This site on holo-[acyl-carrier-protein] synthase from Lentisphaerota poses a problem of mixed chemistry. Its helices present arginines alongside aromatic rings, and its loops offer backbone groups that can form hydrogen bonds. Covering nonpolar surface is generally favourable, but taking water away from a charge is costly unless a partner replaces it.

Target sequence: MIIGTGIDIVELERFRRSIERYGKHFLDHVFSAEEQARAPASDIGRLNYFAGRWAAKEAVAKVLGTGICAQCAWTDIVLCNRQCGKPVVELYGSGAETARALGIVRIHVSISHERNYACAVAIGEGV

Starting design, a 64-residue minibinder: NRLKELYERAKRGELTEELMEEIKEARKELKKSGKMTDEAKDMLMDANAMYIVATGDKPISIFN

Predicted starting complex, target first:
Amino acid sequence: MIIGTGIDIVELERFRRSIERYGKHFLDHVFSAEEQARAPASDIGRLNYFAGRWAAKEAVAKVLGTGICAQCAWTDIVLCNRQCGKPVVELYGSGAETARALGIVRIHVSISHERNYACAVAIGEGV
Amino acid sequence: NRLKELYERAKRGELTEELMEEIKEARKELKKSGKMTDEAKDMLMDANAMYIVATGDKPISIFN
Repeated sequence: MIIGTGIDIVELERFRRSIERYGKHFLDHVFSAEEQARAPASDIGRLNYFAGRWAAKEAVAKVLGTGICAQCAWTDIVLCNRQCGKPVVELYGSGAETARALGIVRIHVSISHERNYACAVAIGEGV
Repeated sequence: NRLKELYERAKRGELTEELMEEIKEARKELKKSGKMTDEAKDMLMDANAMYIVATGDKPISIFN
């Protein structure tokens, strides 16, 4: 059963300016150390990687109906890759509790990029 | 306009939950009126980033 859906799109240049302006402090509050360590080495690849995962976290927060807040922080949402390269969402802390309270047992995500944008869709699945 | 006034308050360091809620409401008004310009989007993203950096563990989404 589909409990909720979310979609988000972010302009890469606008996102790049936030990273340029606020640096590692910004990244540390949004992304786990593991997420940061897995980023591509190239500037363009790194930008696409973080922008896509930002859009995914916003999309997941929309699935929960909360947005990013005390009930679902940026770092409560962690994206990993399966062996096939597909992104997988892991929820922690208050984000995990919020999902459980809604009857969500799994969140599916997909991330897509274009030259100027990254976008993500999320679907919350229940029993 | 209202968003610009709120953004200037954020730049001066007034990074409170109350200000971010006002910014969130201003964003909703811009969407309804069809006045969501690139400049407005820039201010919204920058205010959000400033808040993230300043508060860390006290997240608020202005884009919800």

The binder's third helix lies against target residues that include Arg14, Arg21, Tyr22, Phe26 and Trp54, and its tail reaches the target loop around Ile68. Nothing here comes from an assay: all structures and effects on binding are a model's predictions. Each variant is made from the running best and compared with it.

## Variant 1: K31I

Problem: Could K31I give the binder a tighter hold on the target?

Solution: No, the predicted hold stays similar. Lys31, in the binder's second helix, has no lasting contact with the target, and neither does isoleucine. Trading a charge for a branched hydrocarbon appears to matter little here. The starting design remains the running best.

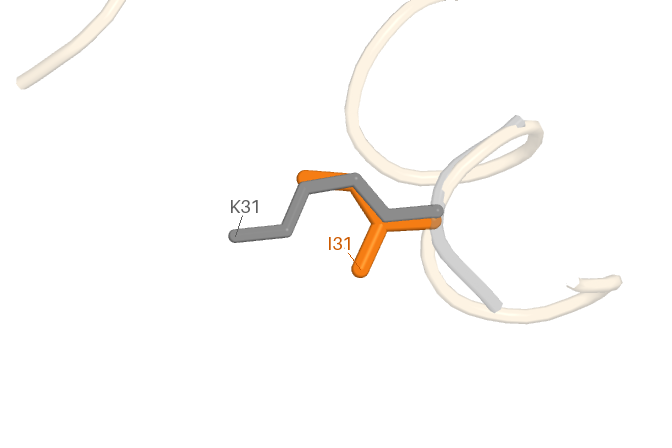
K31I, with the old side chain gray and the new one orange; target residues, blue in close-ups, are too distant to appear here. Only one of the repeated predictions is pictured each time, with dashes for its possible hydrogen bonds; only those that persist from model to model count as bonds in the text.

## Variant 2: N48W

Problem: Would N48W make the binder better?

Solution: Probably not; it looks far worse. Asn48, in the binder's third helix, only grazes target Trp54, whereas tryptophan lies against target Phe26, Trp54 and Trp74. Binder Ile52 and Phe63 also gain contacts. However, binder Met45 loses target Phe15, binder Ile52 loses target Trp54, and binder Val53 loses target Phe26. The large ring seems to make room for itself at its neighbours' expense.

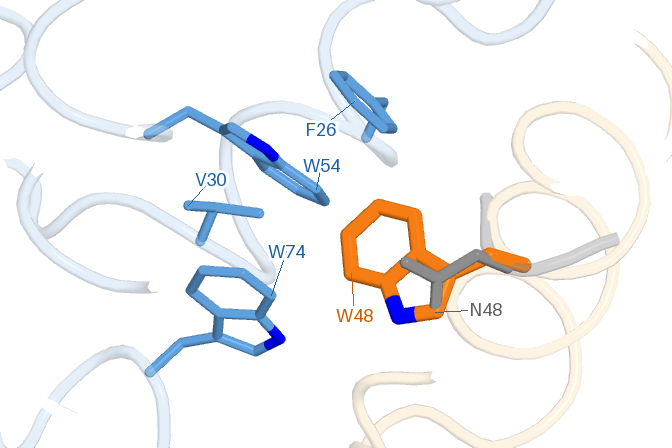
N48W with target Phe26, Val30, Trp54 and Trp74.

## Variant 3: D38E

Problem: What's the verdict on D38E?

Solution: Neutral. Predicted binding is essentially unchanged. Asp38, early in the binder's third helix, scarcely reaches target Arg14. The longer glutamate forms a salt bridge with it, and binder Asp42 no longer sits near the like charge of target Glu11. The new pairing may only repay the cost of dehydrating and ordering a flexible side chain. Asp38 stays.

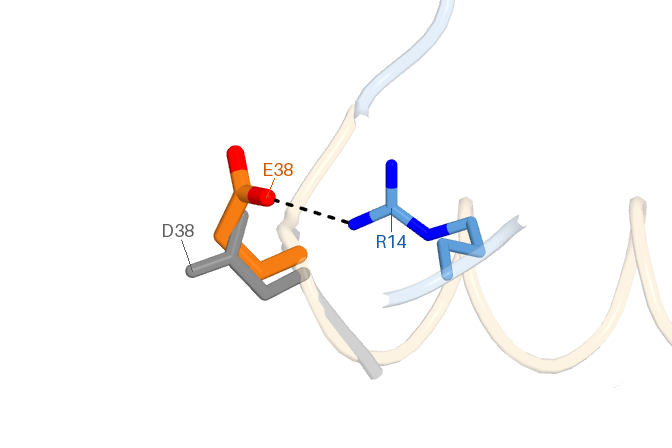
D38E with target Arg14.

## Variant 4: Y7Q

Problem: Is the Y7Q variant predicted to be the better binder here?

Solution: No, predicted far worse. Tyr7, in the binder's first helix, just brushes target Arg21, and glutamine makes no persistent contact. So small a change does not explain so large a loss. The ring may help support the binder's own fold.

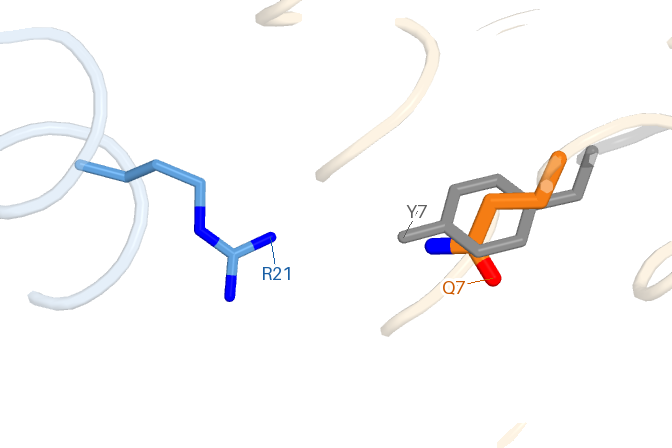
Y7Q with target Arg21.

## Variant 5: M45E

Problem: Could M45E tighten the binder's hold?

Solution: No, a looser hold is predicted. From the binder's third helix, Met45 rests against target Arg14, Phe15 and Trp54. Glutamate keeps only the arginine contact and forms no salt bridge. A carboxylate is probably a poor substitute for a flexible nonpolar chain beside those aromatic rings, even with a positive charge nearby.

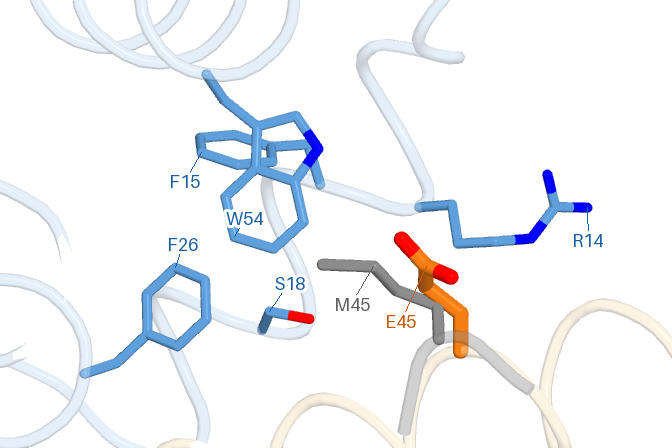
M45E with target Arg14, Phe15, Ser18, Phe26 and Trp54.

## Variant 6: D46A

Problem: Would D46A improve the binder?

Solution: Probably not; it looks much worse. Asp46, in the binder's third helix, forms a salt bridge with target Arg21 and both hydrogen-bonds to and leans on target Tyr22. Alanine hardly reaches either. The likely cost is the removal of a carboxylate that serves both partners at once.

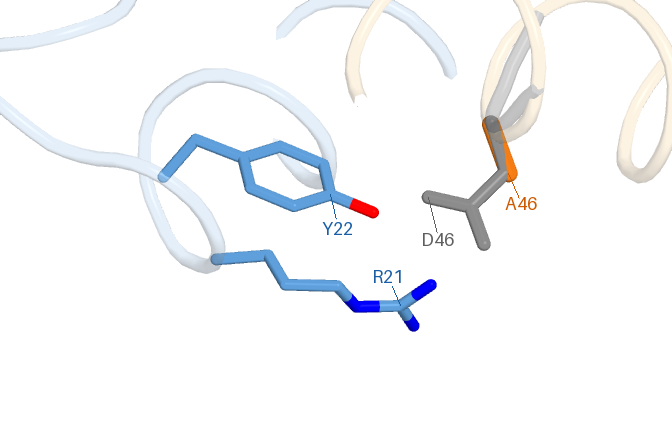
D46A with target Arg21 and Tyr22.

## Variant 7: N48M

Problem: What's the verdict on N48M?

Solution: Favourable: predicted binding improves. Where binder Asn48 only skims target Trp54, methionine settles against the ring, and binder Ser61 gains contact with target Trp74. Unlike tryptophan at this position, methionine costs its neighbours no contacts, plausibly because its slender chain can bend into the available space. N48M is carried forward into the running best.

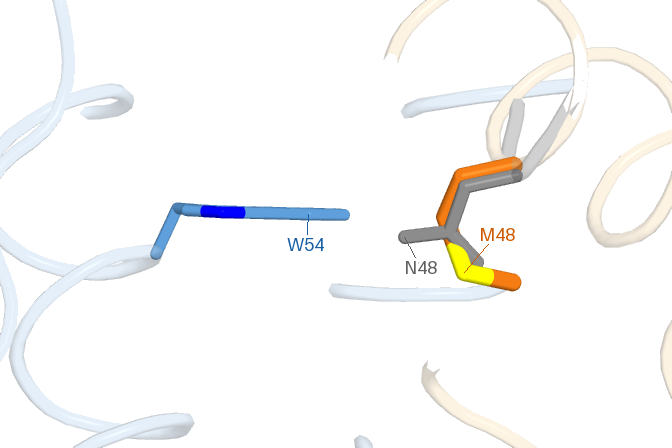
N48M with target Trp54.

## Variant 8: T37S

Problem: Is the T37S variant predicted to be the better binder?

Solution: No, predicted comparable. Thr37 lies in the loop before the binder's third helix, and neither it nor serine engages the target consistently. Serine keeps the hydroxyl and drops a methyl group that apparently contributes little. The running best keeps threonine.

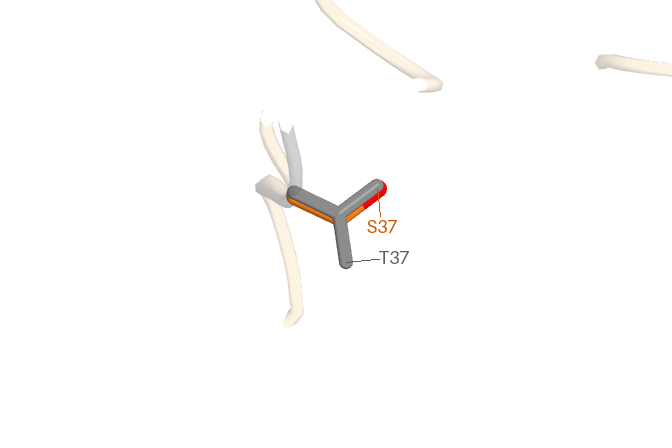
T37S, with no target residue near enough to draw.

## Variant 9: P59D

Problem: Could P59D give the binder a firmer grip?

Solution: No, the modelled grip is looser. Pro59, in the binder's tail, sits against target Cys69 and Ala73, while aspartate finds no stable partner. The binder shifts on the target, and binder Ser61 loses its hydrogen bond to target Glu58, along with its backbone hydrogen bond and packing with target Ile68. Proline probably supplies both a nonpolar surface and a stiff backbone that positions the tail.

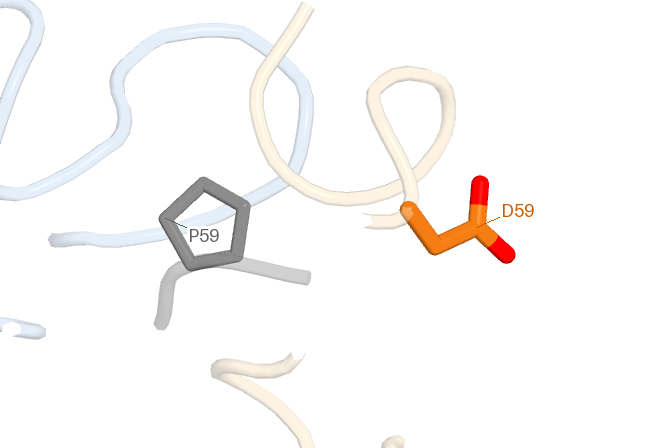
P59D, with the old binder laid onto the new pose and no target residue close enough to show.

## Variant 10: K41Y

Problem: Would K41Y make for a better binder?

Solution: Probably not; it looks worse. Lys41, in the binder's third helix, lies against target Arg14, and so does tyrosine. Replacing a positive charge near arginine with an aromatic ring sounds chemically reasonable, and the contacts do not explain the setback.

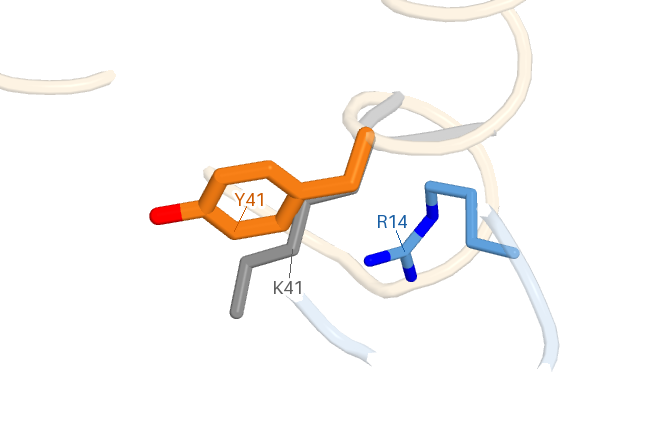
K41Y with target Arg14.

## Variant 11: D46I

Problem: What's the verdict on D46I?

Solution: Unfavourable, with much weaker binding expected. Isoleucine gives up binder Asp46's salt bridge to target Arg21 and hydrogen bond to target Tyr22, retaining only a glancing touch on that tyrosine. A new salt bridge between binder Asp38 and target Arg14 does not make up the difference. Offering more hydrocarbon than alanine apparently cannot replace the polar interactions.

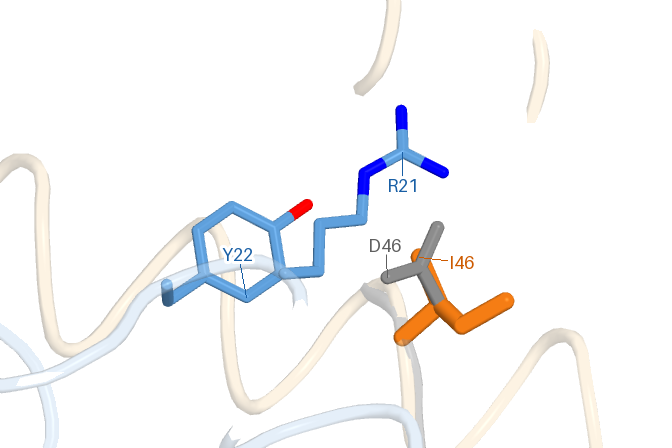
D46I with target Arg21 and Tyr22.

## Variant 12: M50E

Problem: Is the M50E variant predicted to bind better?

Solution: No, predicted worse. Met50, in the binder's third helix, rests on target Tyr22. Glutamate keeps that contact and adds a hydrogen bond, but binder Asp46 loses its packing against the same tyrosine, and binder Lys11 comes near the like charge of target Arg21. The extra acid may unsettle the arrangement around Asp46, costing more than its hydrogen bond returns.

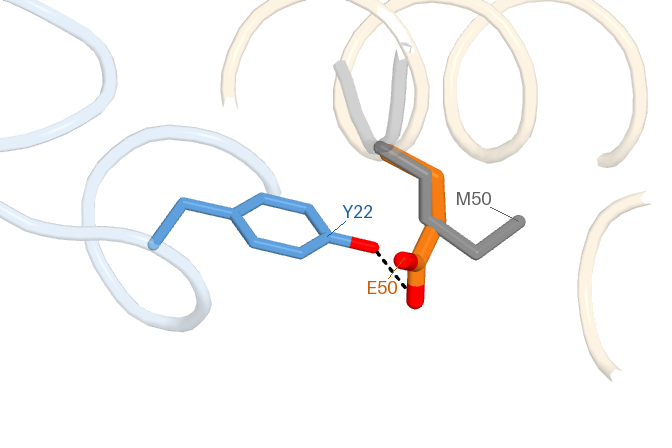
M50E with target Tyr22.

## Variant 13: T55N

Problem: Could T55N give the binder a tighter hold?

Solution: Yes, a tighter hold is predicted. Position 55 lies in the loop just after the binder's third helix, where neither threonine nor asparagine keeps contact with the target, so the contacts offer no explanation. Asparagine readily adopts turn conformations that are awkward for threonine, which might help the chain leave the helix. T55N joins N48M in the running best.

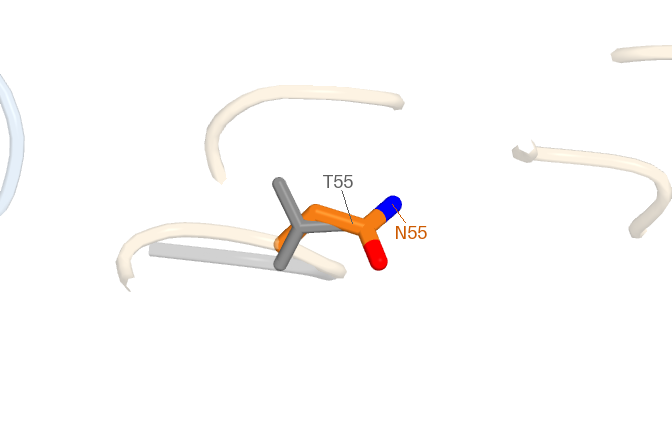
T55N, with no target residue within drawing range.

## Variant 14: D46V

Problem: Would D46V make the binder better?

Solution: Probably not; it looks far worse. The variant cannot be placed reliably on the target, so its contacts are unknown. Valine has no means of reproducing binder Asp46's polar bonds to target Arg21 and Tyr22. As with alanine and isoleucine, the missing carboxylate is the likely cause.

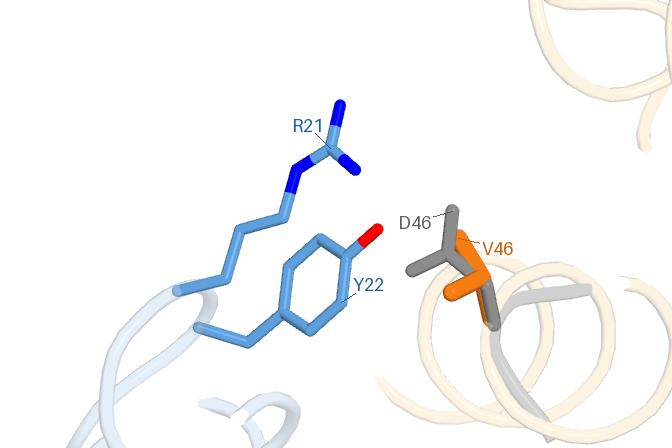
D46V laid onto the earlier design's pose, with target Arg21 and Tyr22.

## Variant 15: T37S

Problem: What's the verdict on T37S now that the binder carries T55N?

Solution: Neutral. Computed binding is about the same. Once again, neither side chain at this binder loop position holds a target contact, and the change at position 55 does not appear to alter its tolerance for serine. Thr37 stays.

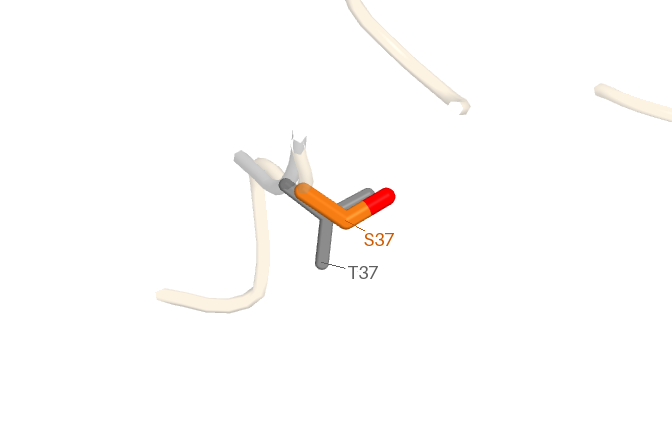
T37S, with the target too far away to draw.

## Variant 16: R27Y

Problem: Is the R27Y variant predicted to be the better binder here?

Solution: No, predicted much worse. Neither arginine nor tyrosine at this position in the binder's second helix has a sustained target contact, yet the tail's contacts change. Binder Pro59 trades target Ala73 for Ala70, and binder Ser61 loses its hydrogen bond to target Glu58 and its packing against target Ile68. Arg27 may help hold the tail in place from within the binder.

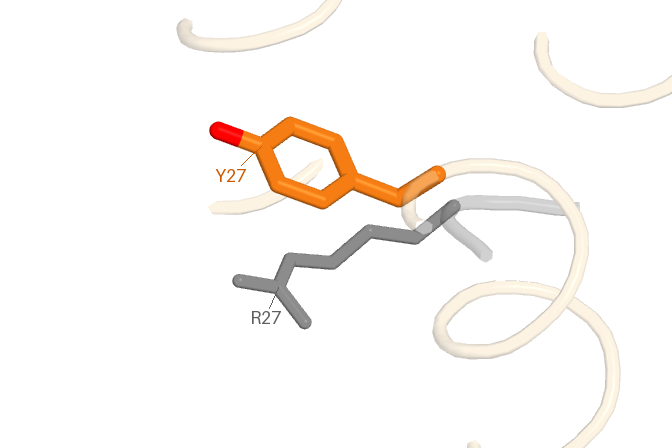
R27Y, with no target residue close enough to appear.

## Variant 17: N64K

Problem: Could N64K strengthen the binder's hold?

Solution: No, a looser hold is expected. Asn64, at the tip of the binder's tail, hydrogen-bonds to the backbone of target Glu58 and Ile68 and to the Glu58 side chain, while touching target Lys62 and Gly67. Lysine lies along target Gly65, Thr66 and Gly67 without those bonds. Binder Ser61 and Phe63 also lose contact with target Trp74 and Trp54, respectively. A short amide that both donates and accepts hydrogen bonds seems to anchor the tail better than a long amine.

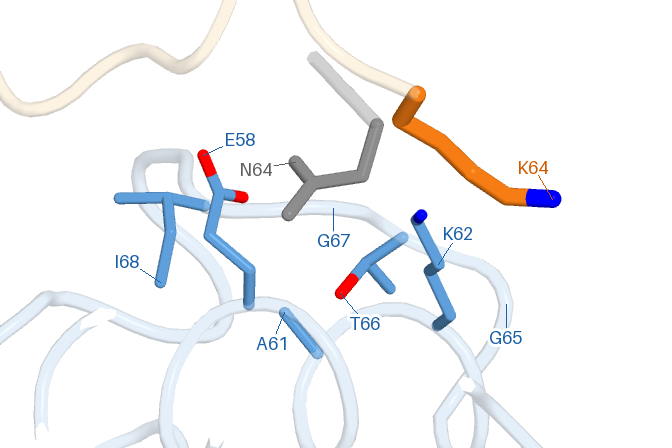
N64K with target Glu58, Lys62 and Gly65 through Ile68.

## The resulting design

The overall best is N48M+T55N, from variant 13. It is predicted to bind far better than the starting design, and its interface is modelled with confidence.

Final sequence: NRLKELYERAKRGELTEELMEEIKEARKELKKSGKMTDEAKDMLMDAMAMYIVANGDKPISIFN

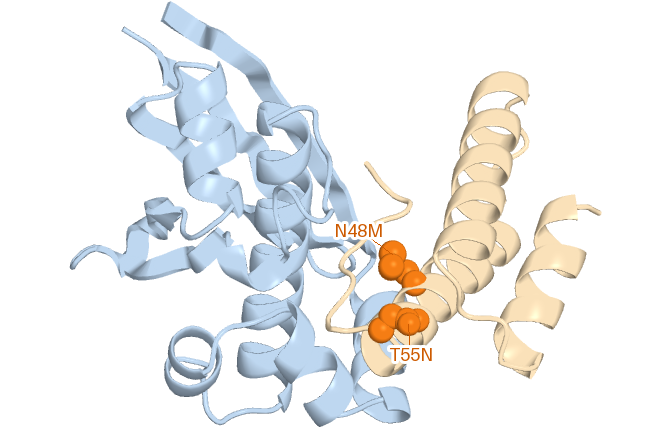
The whole final complex, with the target pale blue, the binder pale orange and the N48M+T55N side chains as orange spheres.

## What this target wants

The predictions favour a helix with a nonpolar face over target Phe15, Tyr22, Phe26, Trp54 and Trp74. Binder Met45, Met48, Ala49, Met50, Ile52 and Val53 supply it, although positions 49, 52 and 53 are judged from contacts alone. Flexible methionine is preferred to glutamate at 45 and 50, and to both asparagine and bulky tryptophan at 48.

Beside that face, the predictions strongly favour binder Asp46, paired with target Arg21 and Tyr22, over every nonpolar replacement tried. Binder Asp42, never varied, forms salt bridges with target Arg14 and Arg17, while an additional bridge from binder position 38 brings no predicted gain. In the binder's tail, rigid Pro59 and hydrogen-bonding Asn64 are favoured, with Ser61 bonded to the backbone of target Ile68 between them.

The predictions also favour binder Tyr7, Arg27 and Asn55, which have little or no target contact, and lysine over tyrosine at 41. They argue against putting acids in place of the methionines, crowding the nonpolar face, loosening the tail, or assuming that a residue away from the interface is free to change.